# Nanobody design against an S24/S26-family peptidase domain

The target is a Peptidase S24/S26A/S26B/S26C domain-containing protein from Sphingomonadaceae; the sequence used here may be one domain of a longer protein. This family includes signal peptidases and relatives of the LexA repressor.

Target sequence: MAAPFGLGDAERYFAIYIPGEAMEPRFRAGERVILDRIKPASINADVVVQLREDSGRSLWTIGRLSARNRSLIELMQYRDRVTSSIPHNKIKQIFPIIGMVDDDA

The site is a mixed surface. Loops supply the acidic D9 and E11, the basic R12, R37, K39, R52 and R70, and the nonpolar I38, P40 and I91. Strands add R68, K92, Q93 and I94, and a helix adds H88 and N89. A binder therefore meets a good deal of positive charge, broken up by small greasy patches.

The binder is a nanobody (VHH), a single antibody domain that reaches its target mainly through three loops, CDR1, CDR2 and CDR3.

Starting design: QVQLVESGGALVQPGGSLRLSCAASGFTVSDYPMRWYRQAPGKEREWVAGMSSGSDVTSYEDSVKGRFTISRDDARNTVYLQMNSLKPEDTAVYYCNVYKGGEYWGQGTQVTVSS

Predicted starting complex, target first:
């Protein structure tokens, strides 16, 4: 998935399509968001979390980073305000969402 | 186990240069985004510079852009922060950081820029 900012920007930024409705109304299904591979995520930022591989699969989840402690993070998903916990040992990377791709396609 | 050890902080005059080192153990630095932060007295710790995993893409806080350069030596498992054109405002304790099953920080290294 290519970033909208050019090749050097593509190495730092990348875009994903929002899967499903769990983050509505903040992010609608099918919208594209831009992720930053370098800047750290802050508490209350919207984030995408890359989970550690499970037998050759890469799994991803999304939410607002509502809490973080020594053992885990908590993600809140907006539509139903569901909060889930993810232990740090299940996490490969946390990517802050820094913007949306403008709808010019 | 993850360990980060910063070194290279010193007292320098404005306009001077320093190179900070962050020696890492317990993981391979090229596998994770590596970051430098700093904390001035009475202020919150702030992100300064970062380097992506697996590539040489870097990013900097606006106030240091063009003056500081983050780099990595994979053979030595070490991350560097080259700081040029130092200003009194750069005075802080500088920390190396990685997220790997949690946040890890070094002990920090003091940089003081004063005439």
């Amino acid at each position: 998935m290519a970033a909208p900012f050019g090749l050097g920007d593509a190495e730092r930024y990348f875009a994903i399509y929002i899967p499903g409705e769990a983050m509505e109304p903040r992010f609608r299904a099918g919208e594209r968001v831009i992720l930053d591979r370098i800047k750290p995520a802050s508490i209350n930022a919207d984030v995408v979390v890359q989970l550690r591989e499970d037998s050759g699969r890469s799994l991803w989840t999304i939410g607002r980073l509502s809490a973080r402690n020594r053992s885990l993070i908590e993600l809140m998903q907006y539509r139903d305000r569901v909060t889930s916990s993810i232990p740090h040992n299940k996490i490969k990377q946390i990517f802050p969402i820094i913007g949306m791709v403008d709808d010019d396609a | 186990q993850v360990q980060l050890v910063e070194s290279g902080g010193a007292l320098v005059q404005p306009g001077g240069s320093l190179r900070l080192s962050c020696a890492a153990s317990g993981f391979t630095v090229s596998d994770y985004p590596m970051r430098w932060y700093r904390q001035a007295p009475g202020k919150e710790r702030e992100w300064v510079a970062g380097m992506s995993s697996g590539s040489d893409v870097t990013s900097y806080e606006d106030s240091v852009k063009g003056r500081f350069t983050i780099s990595r030596d994979d053979a030595r498992n070490t991350v560097y922060l080259q700081m040029n054109s130092l200003k009194p405002e750069d005075t802080a304790v500088y920390y190396c950081n990685v997220y790997k099953g949690g946040e890890y920080w070094g002990q920090g290294t003091q940089v003081t820029v004063s005439s």

Residues are numbered sequentially along each chain, not by an antibody scheme. Nothing here was made or tested in a laboratory: every structure and every binding effect is a computed prediction. Each round edits the running best, which changes only when an edit is carried forward.

## Round 1: S59A

S59 sits in CDR2 of the binder. The starting design has no reliably predicted placement on the target, so the contacts of S59 cannot be read. The edit swaps its small hydroxyl side chain for an even smaller, nonpolar methyl.

Predicted binding is much stronger, and A59 enters the running best. The model now places the binder with confidence, with A59 against the target's R12 and I38. A likely reason is that a methyl group suits the nonpolar side chain of I38 better than a hydroxyl does.

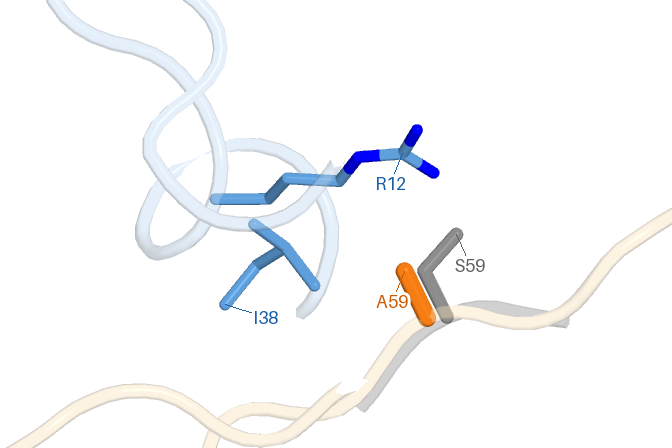
S59A in close-up, with the old side chain in gray, the new one in orange and the target's R12 and I38 in blue. Each close-up shows one of several predicted models, with close polar atoms joined by dashes; the description keeps to bonds found in a majority of the models.

## Round 2: G50M

G50, also in CDR2, has no side chain and makes only slight contact with the target's I38. The edit puts a long, flexible, nonpolar side chain there.

Predicted binding is much weaker, so G50 stays. The variant has no trustworthy placement, and M50's contacts are unknown. The added bulk may simply not fit where glycine left room.

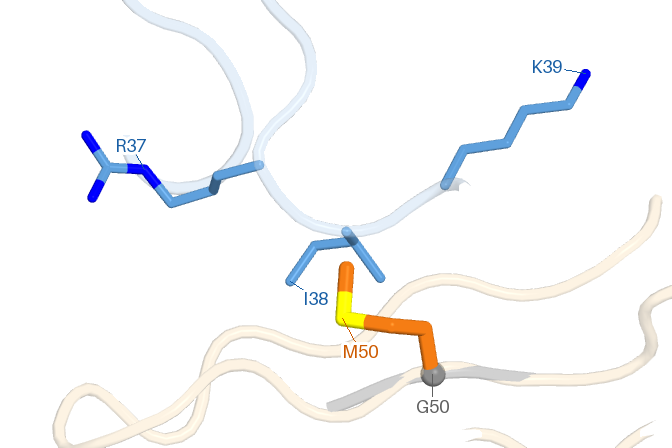
G50M laid onto the earlier design's pose, with the target's R37, I38 and K39.

## Round 3: Y99V

Y99 is in CDR3. Its side chain hydrogen-bonds to the target's H88 and lies against H88, I91 and I94, combining a polar contact with broad nonpolar ones. Valine is nonpolar too, but smaller, with neither ring nor hydroxyl.

The prediction is much weaker binding, and the running best keeps Y99. No dependable placement remains from which to read V99's contacts. Valine cannot supply the side-chain hydrogen bond and offers less surface, which probably contributes.

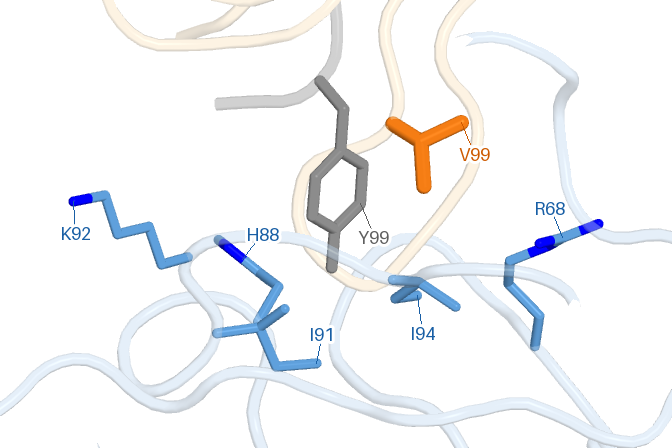
Y99V in close-up, with the target's R68, H88, I91, K92 and I94.

## Round 4: P33S

P33 belongs to CDR1 and lightly brushes the target's Q93. Serine is smaller, polar and less rigid.

Predicted binding is essentially unchanged, and P33 is retained. S33 still meets Q93 lightly and adds an equally light contact with the target's R37. With so little contact before or after, this position probably has little influence on binding.

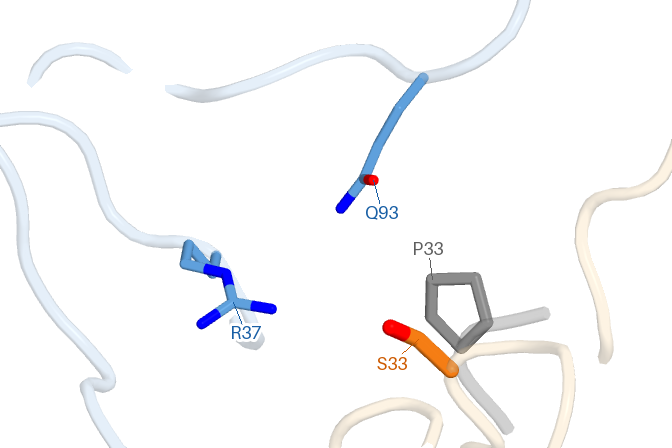
P33S in close-up, with the target's R37 and Q93.

## Round 5: S52G

S52 lies in CDR2, in slight contact with the target's I38. Changing it to glycine removes the side chain altogether.

Predicted binding is much stronger, and G52 joins A59 in the running best. Yet the listed contact hardly differs: G52 also touches I38 only slightly. The contacts do not explain the size of this gain.

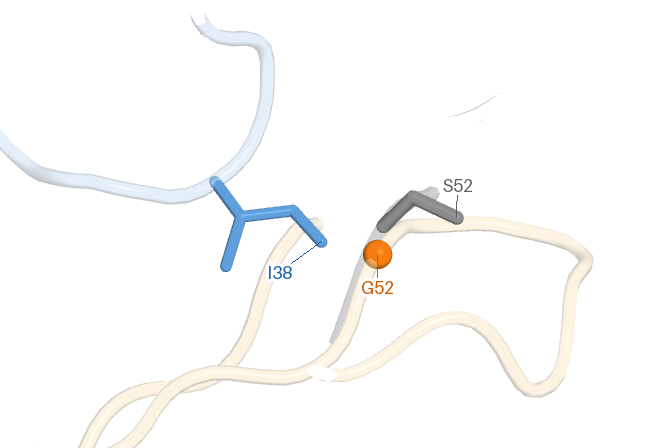
S52G in close-up, with the target's I38.

## Round 6: G102N

G102, in CDR3, makes slight contact with the target's H88. Asparagine brings a polar side chain capable of hydrogen bonding.

Predicted binding stays level, so the running best still carries G102. N102 does gain contacts: its side chain hydrogen-bonds to the backbone of the target's R70 and rests against H88. Perhaps the cost of holding a side chain in place cancels their benefit.

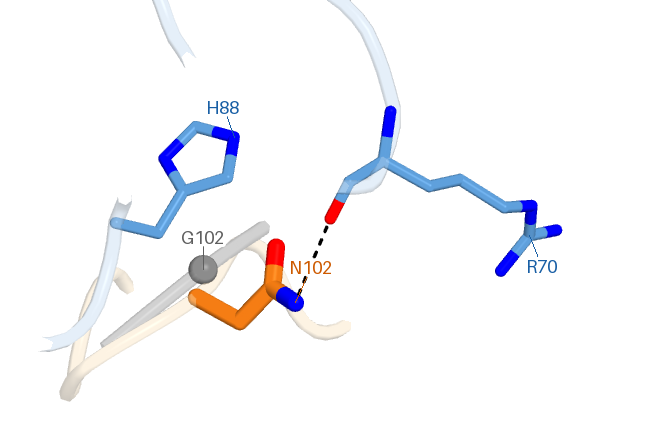
G102N in close-up, with the target's R70 and H88.

## Round 7: Y99S

The CDR3 tyrosine is edited again. Y99 still hydrogen-bonds to the target's H88 and packs against H88, I91 and I94. Serine keeps a hydroxyl, but on a far shorter side chain and without the ring.

Predicted binding is much weaker, and Y99 remains. S99 holds no lasting contact with the target. The likely reason is size: a hydroxyl alone, without the tyrosine's reach and nonpolar surface, does not replace it.

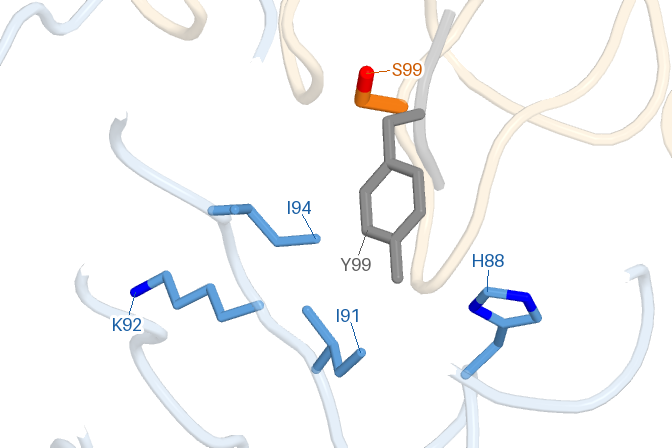
Y99S in close-up, with the target's H88, I91, K92 and I94.

## Round 8: G52F

G52, the CDR2 glycine from round 5, touches the target's I38 only slightly. Phenylalanine fills the position with a large aromatic ring.

The edit is predicted to bind more weakly, and G52 stays in place. F52 nevertheless packs against the target's R37 and I38, more contact than glycine makes. The contacts alone do not account for the loss; a cost of fitting the bulky ring is one possibility.

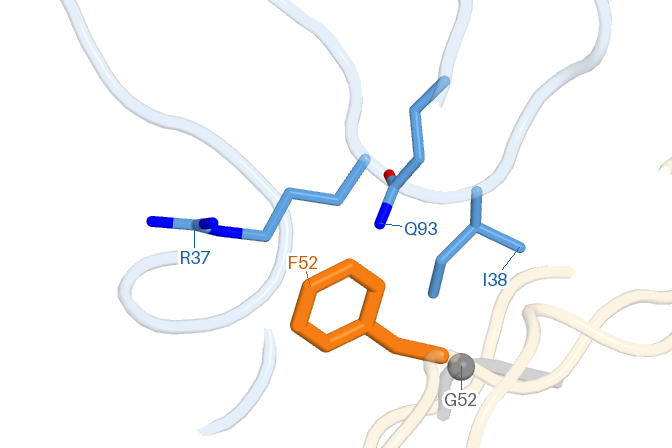
G52F in close-up, with the target's R37, I38 and Q93.

## Round 9: V57P and Y99D

Two edits come together. V57, in CDR2, packs against the target's E11, R12 and I38; proline is also nonpolar but more rigid. Y99, in CDR3, has its hydrogen bond to H88 and its packing on H88, I91 and I94; aspartate is short and negatively charged.

Together they give much weaker predicted binding, and neither is carried forward. P57 keeps E11 and I38 but loses R12, while D99 only grazes I94. A short, charged side chain is a poor match for the nonpolar surface that tyrosine covers, though the pair does not show how much each edit costs.

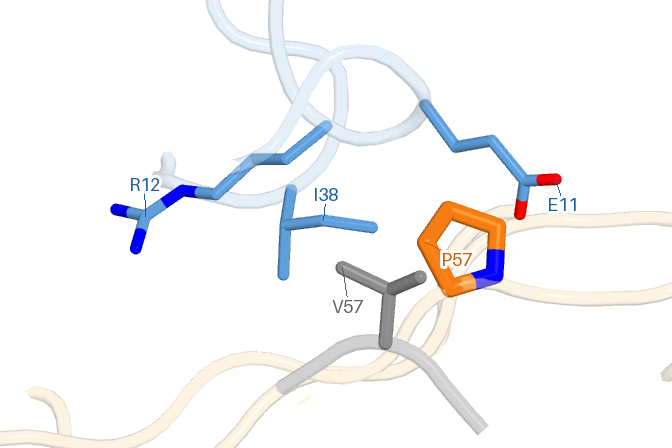
V57P in close-up, from the variant that also carries Y99D, with the target's E11, R12 and I38.

## Round 10: Y99M and G102P

Another pair, both in CDR3. Y99 makes the contacts described above with the target's H88, I91 and I94, and G102 slightly touches H88. Methionine is long and nonpolar but has no ring or hydroxyl; proline stiffens the chain.

Much weaker binding is predicted, and the running best keeps Y99 and G102. The variant gives no reliable placement, so neither new residue's contacts can be described. Methionine lacks tyrosine's hydroxyl and proline restricts the loop; either could contribute, and the two effects cannot be separated here.

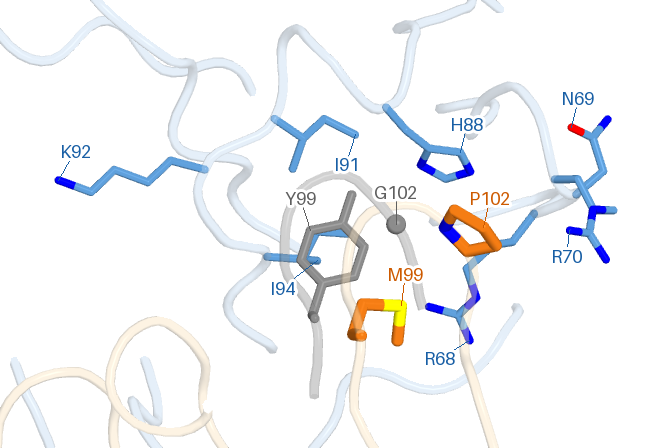
Y99M and G102P in close-up, with the target's R68, N69, R70, H88, I91, K92 and I94.

## Round 11: G101N

G101, in CDR3, lies in slight contact with the target's R52, H88 and N89. The edit adds a modest polar side chain.

Predicted binding is unchanged for practical purposes, and G101 is kept. N101 forms a hydrogen bond to the target's R52, but its slight contacts with H88 and N89 are no longer seen. The gain and the losses may roughly balance.

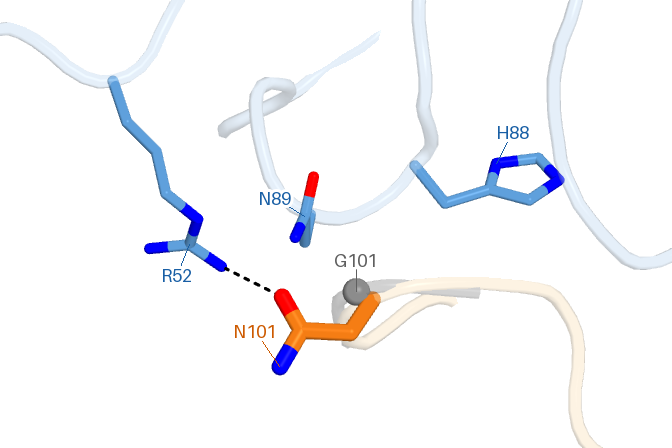
G101N in close-up, with the target's R52, H88 and N89.

## Round 12: G52K

At G52, still only in slight contact with the target's I38, the edit introduces a long, positively charged side chain.

Weaker binding is predicted, and glycine holds its place. K52 forms a salt bridge with the target's E11 and packs against R37 and I38, but its charge also sits close to that of R37. Elsewhere, the binder's R35 loses its hydrogen bond to the backbone of I38, and Y99 loses its packing on I94. Repulsion from R37, together with these losses, probably outweighs the salt bridge.

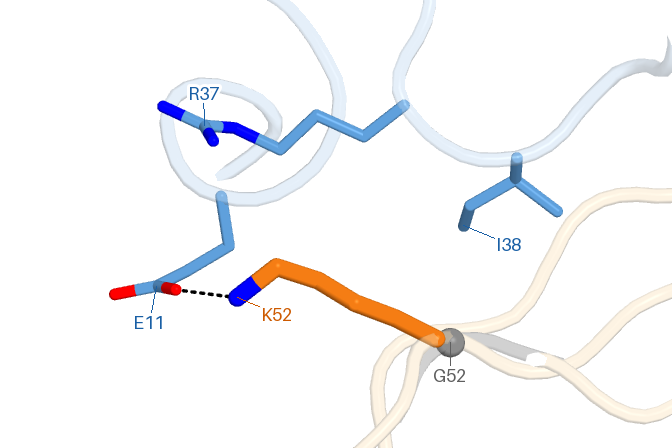
G52K in close-up, with the target's E11, R37 and I38.

## Round 13: G102N and E103D

Two neighboring CDR3 residues change. G102 slightly touches the target's H88, and E103 makes light contact with R68. Asparagine adds a polar side chain at 102; aspartate keeps the negative charge at 103 on a shorter one.

Predicted binding is stronger, and both edits enter the running best. N102 again hydrogen-bonds to the backbone of R70 and packs against H88, while D103 forms a salt bridge with R68. Since G102N alone made no difference in round 6, the gain probably depends on D103, either by itself or in combination with N102. E103D has not been tried alone.

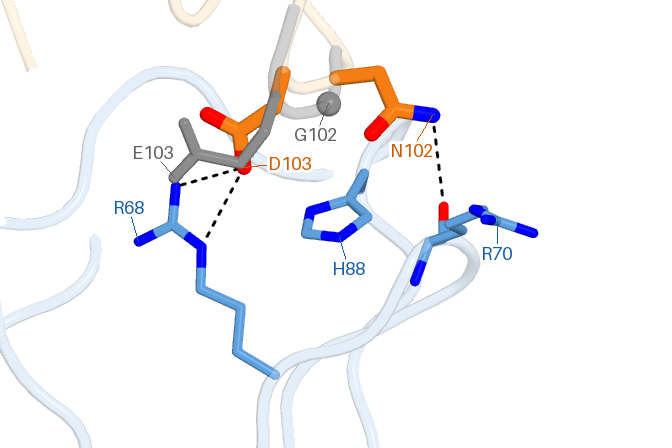
G102N and E103D in close-up, with the target's R68, R70 and H88.

## Round 14: G52L

G52, with its slight contact to the target's I38, is now replaced by leucine, a medium-sized nonpolar residue.

Predicted binding is about the same, and the running best retains G52. L52 packs against the target's E11, R37 and I38, but the binder's V57 gives up its packing on R12 and I38. New contact at one CDR2 position seems to be paid for at another.

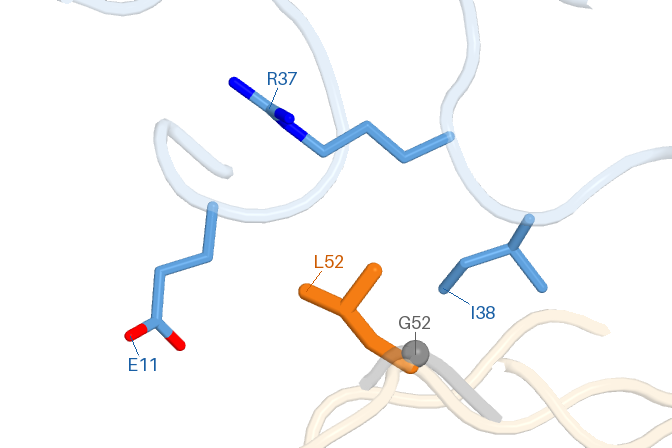
G52L in close-up, with the target's E11, R37 and I38.

## Round 15: Y99F

Y99 hydrogen-bonds to the target's H88 and packs against H88, I91 and I94. Phenylalanine is the closest substitute: it keeps the aromatic ring and lacks only the hydroxyl.

Even so, predicted binding is much weaker, and Y99 stays. F99 packs against I91 alone; the hydrogen bond to H88 is gone, as is the packing on H88 and I94. The hydroxyl therefore appears important, and an aromatic ring by itself is not enough.

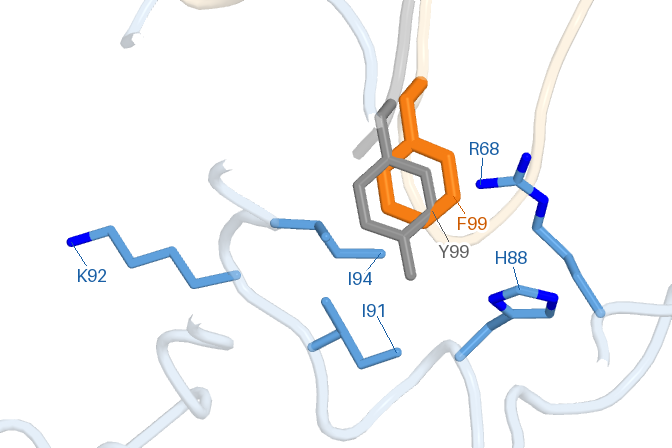
Y99F in close-up, with the target's R68, H88, I91, K92 and I94.

## Round 16: G101I

G101 makes slight contact with the target's R52, H88, N89 and I91. Isoleucine adds a branched, nonpolar side chain.

The model predicts weaker binding, and G101 is retained. I101 packs against N89, while the binder's R35 loses its hydrogen bond to the backbone of I38. A bulky nonpolar group beside polar N89 offers little to offset that loss.

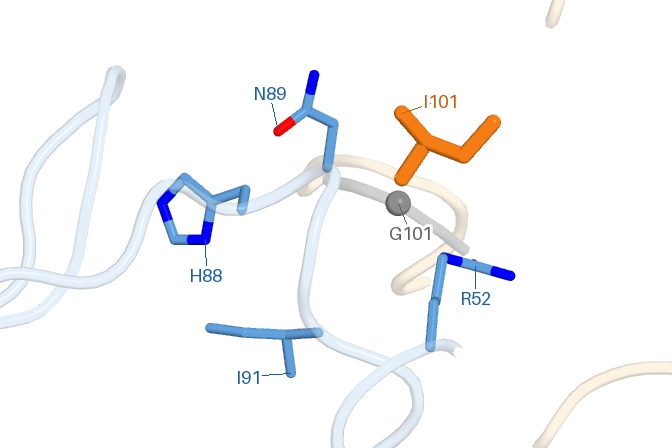
G101I in close-up, with the target's R52, H88, N89 and I91.

## Round 17: Y99K

Y99 has the same contacts with H88, I91 and I94. Lysine is long, flexible and positively charged, with no ring.

Predicted binding is much weaker, and the edit is not carried forward. The placement is too uncertain to show what K99 touches. A charged side chain is probably ill suited to the nonpolar surfaces of I91 and I94.

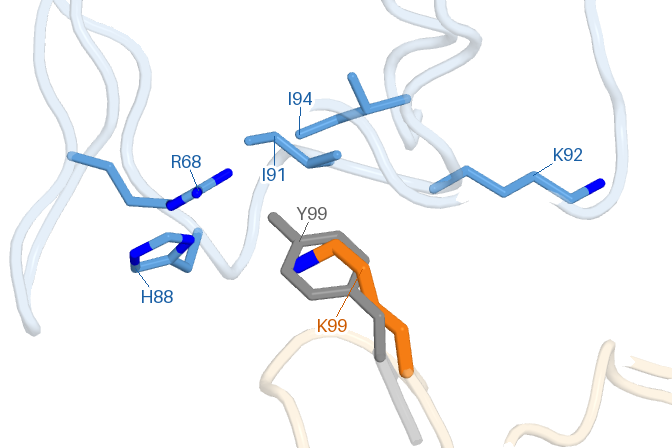
Y99K in close-up, with the target's R68, H88, I91, K92 and I94.

## The overall best

The best design is the one reached in round 13. It carries S59A, S52G, G102N and E103D, and its predicted binding is much stronger than that of the starting design.

Final design: QVQLVESGGALVQPGGSLRLSCAASGFTVSDYPMRWYRQAPGKEREWVAGMGSGSDVTAYEDSVKGRFTISRDDARNTVYLQMNSLKPEDTAVYYCNVYKGNDYWGQGTQVTVSS

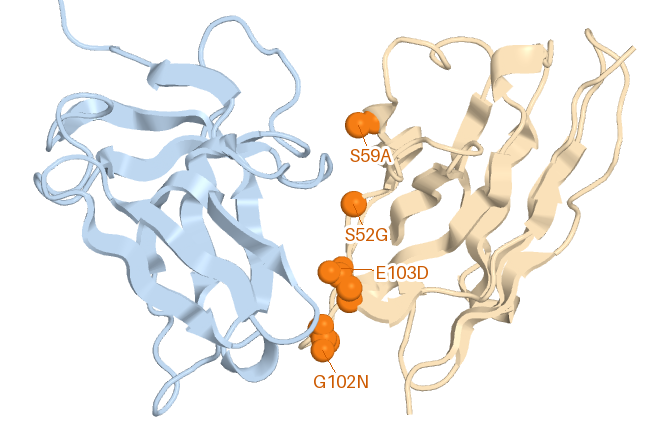
The whole final complex, with the target in pale blue, the binder in pale orange and the side chains that differ from the start as orange spheres.

## What this target wants from a binder

The predictions favor tyrosine at position 99 above all. It hydrogen-bonds to the target's H88 and packs against H88, I91 and I94. Valine, serine and phenylalanine, and lysine too, are each much weaker there; aspartate and methionine also fail, though only alongside other edits. Both the ring and the hydroxyl seem to be needed.

In CDR2, small residues do best. A59 fits against R12 and I38, and glycine is favored at 52: serine, phenylalanine and lysine are weaker, and leucine only matches it. Extra contact at 52 is no guarantee of stronger binding, and positive charge near R37 is a risk. G50 should stay small, judging by the one replacement tried. V57 packs against E11, R12 and I38, but its only edit came paired with a change at Y99, so its own importance is unsettled.

At the end of CDR3, a short acidic side chain at 103 can pair with R68. The predictions support D103 together with N102, while N102 alone brings no gain. At 101, glycine or asparagine is tolerated, and bulky isoleucine is disfavored. Position 33 accepts either proline or serine.

The rest of the modelled interface was never varied: R35 hydrogen-bonds to the backbone of I38 and packs against P40, Y37 packs against P40, and W47 covers K39 and P40. Keeping them is a reasonable default, especially since two of the weaker variants lose the R35 hydrogen bond.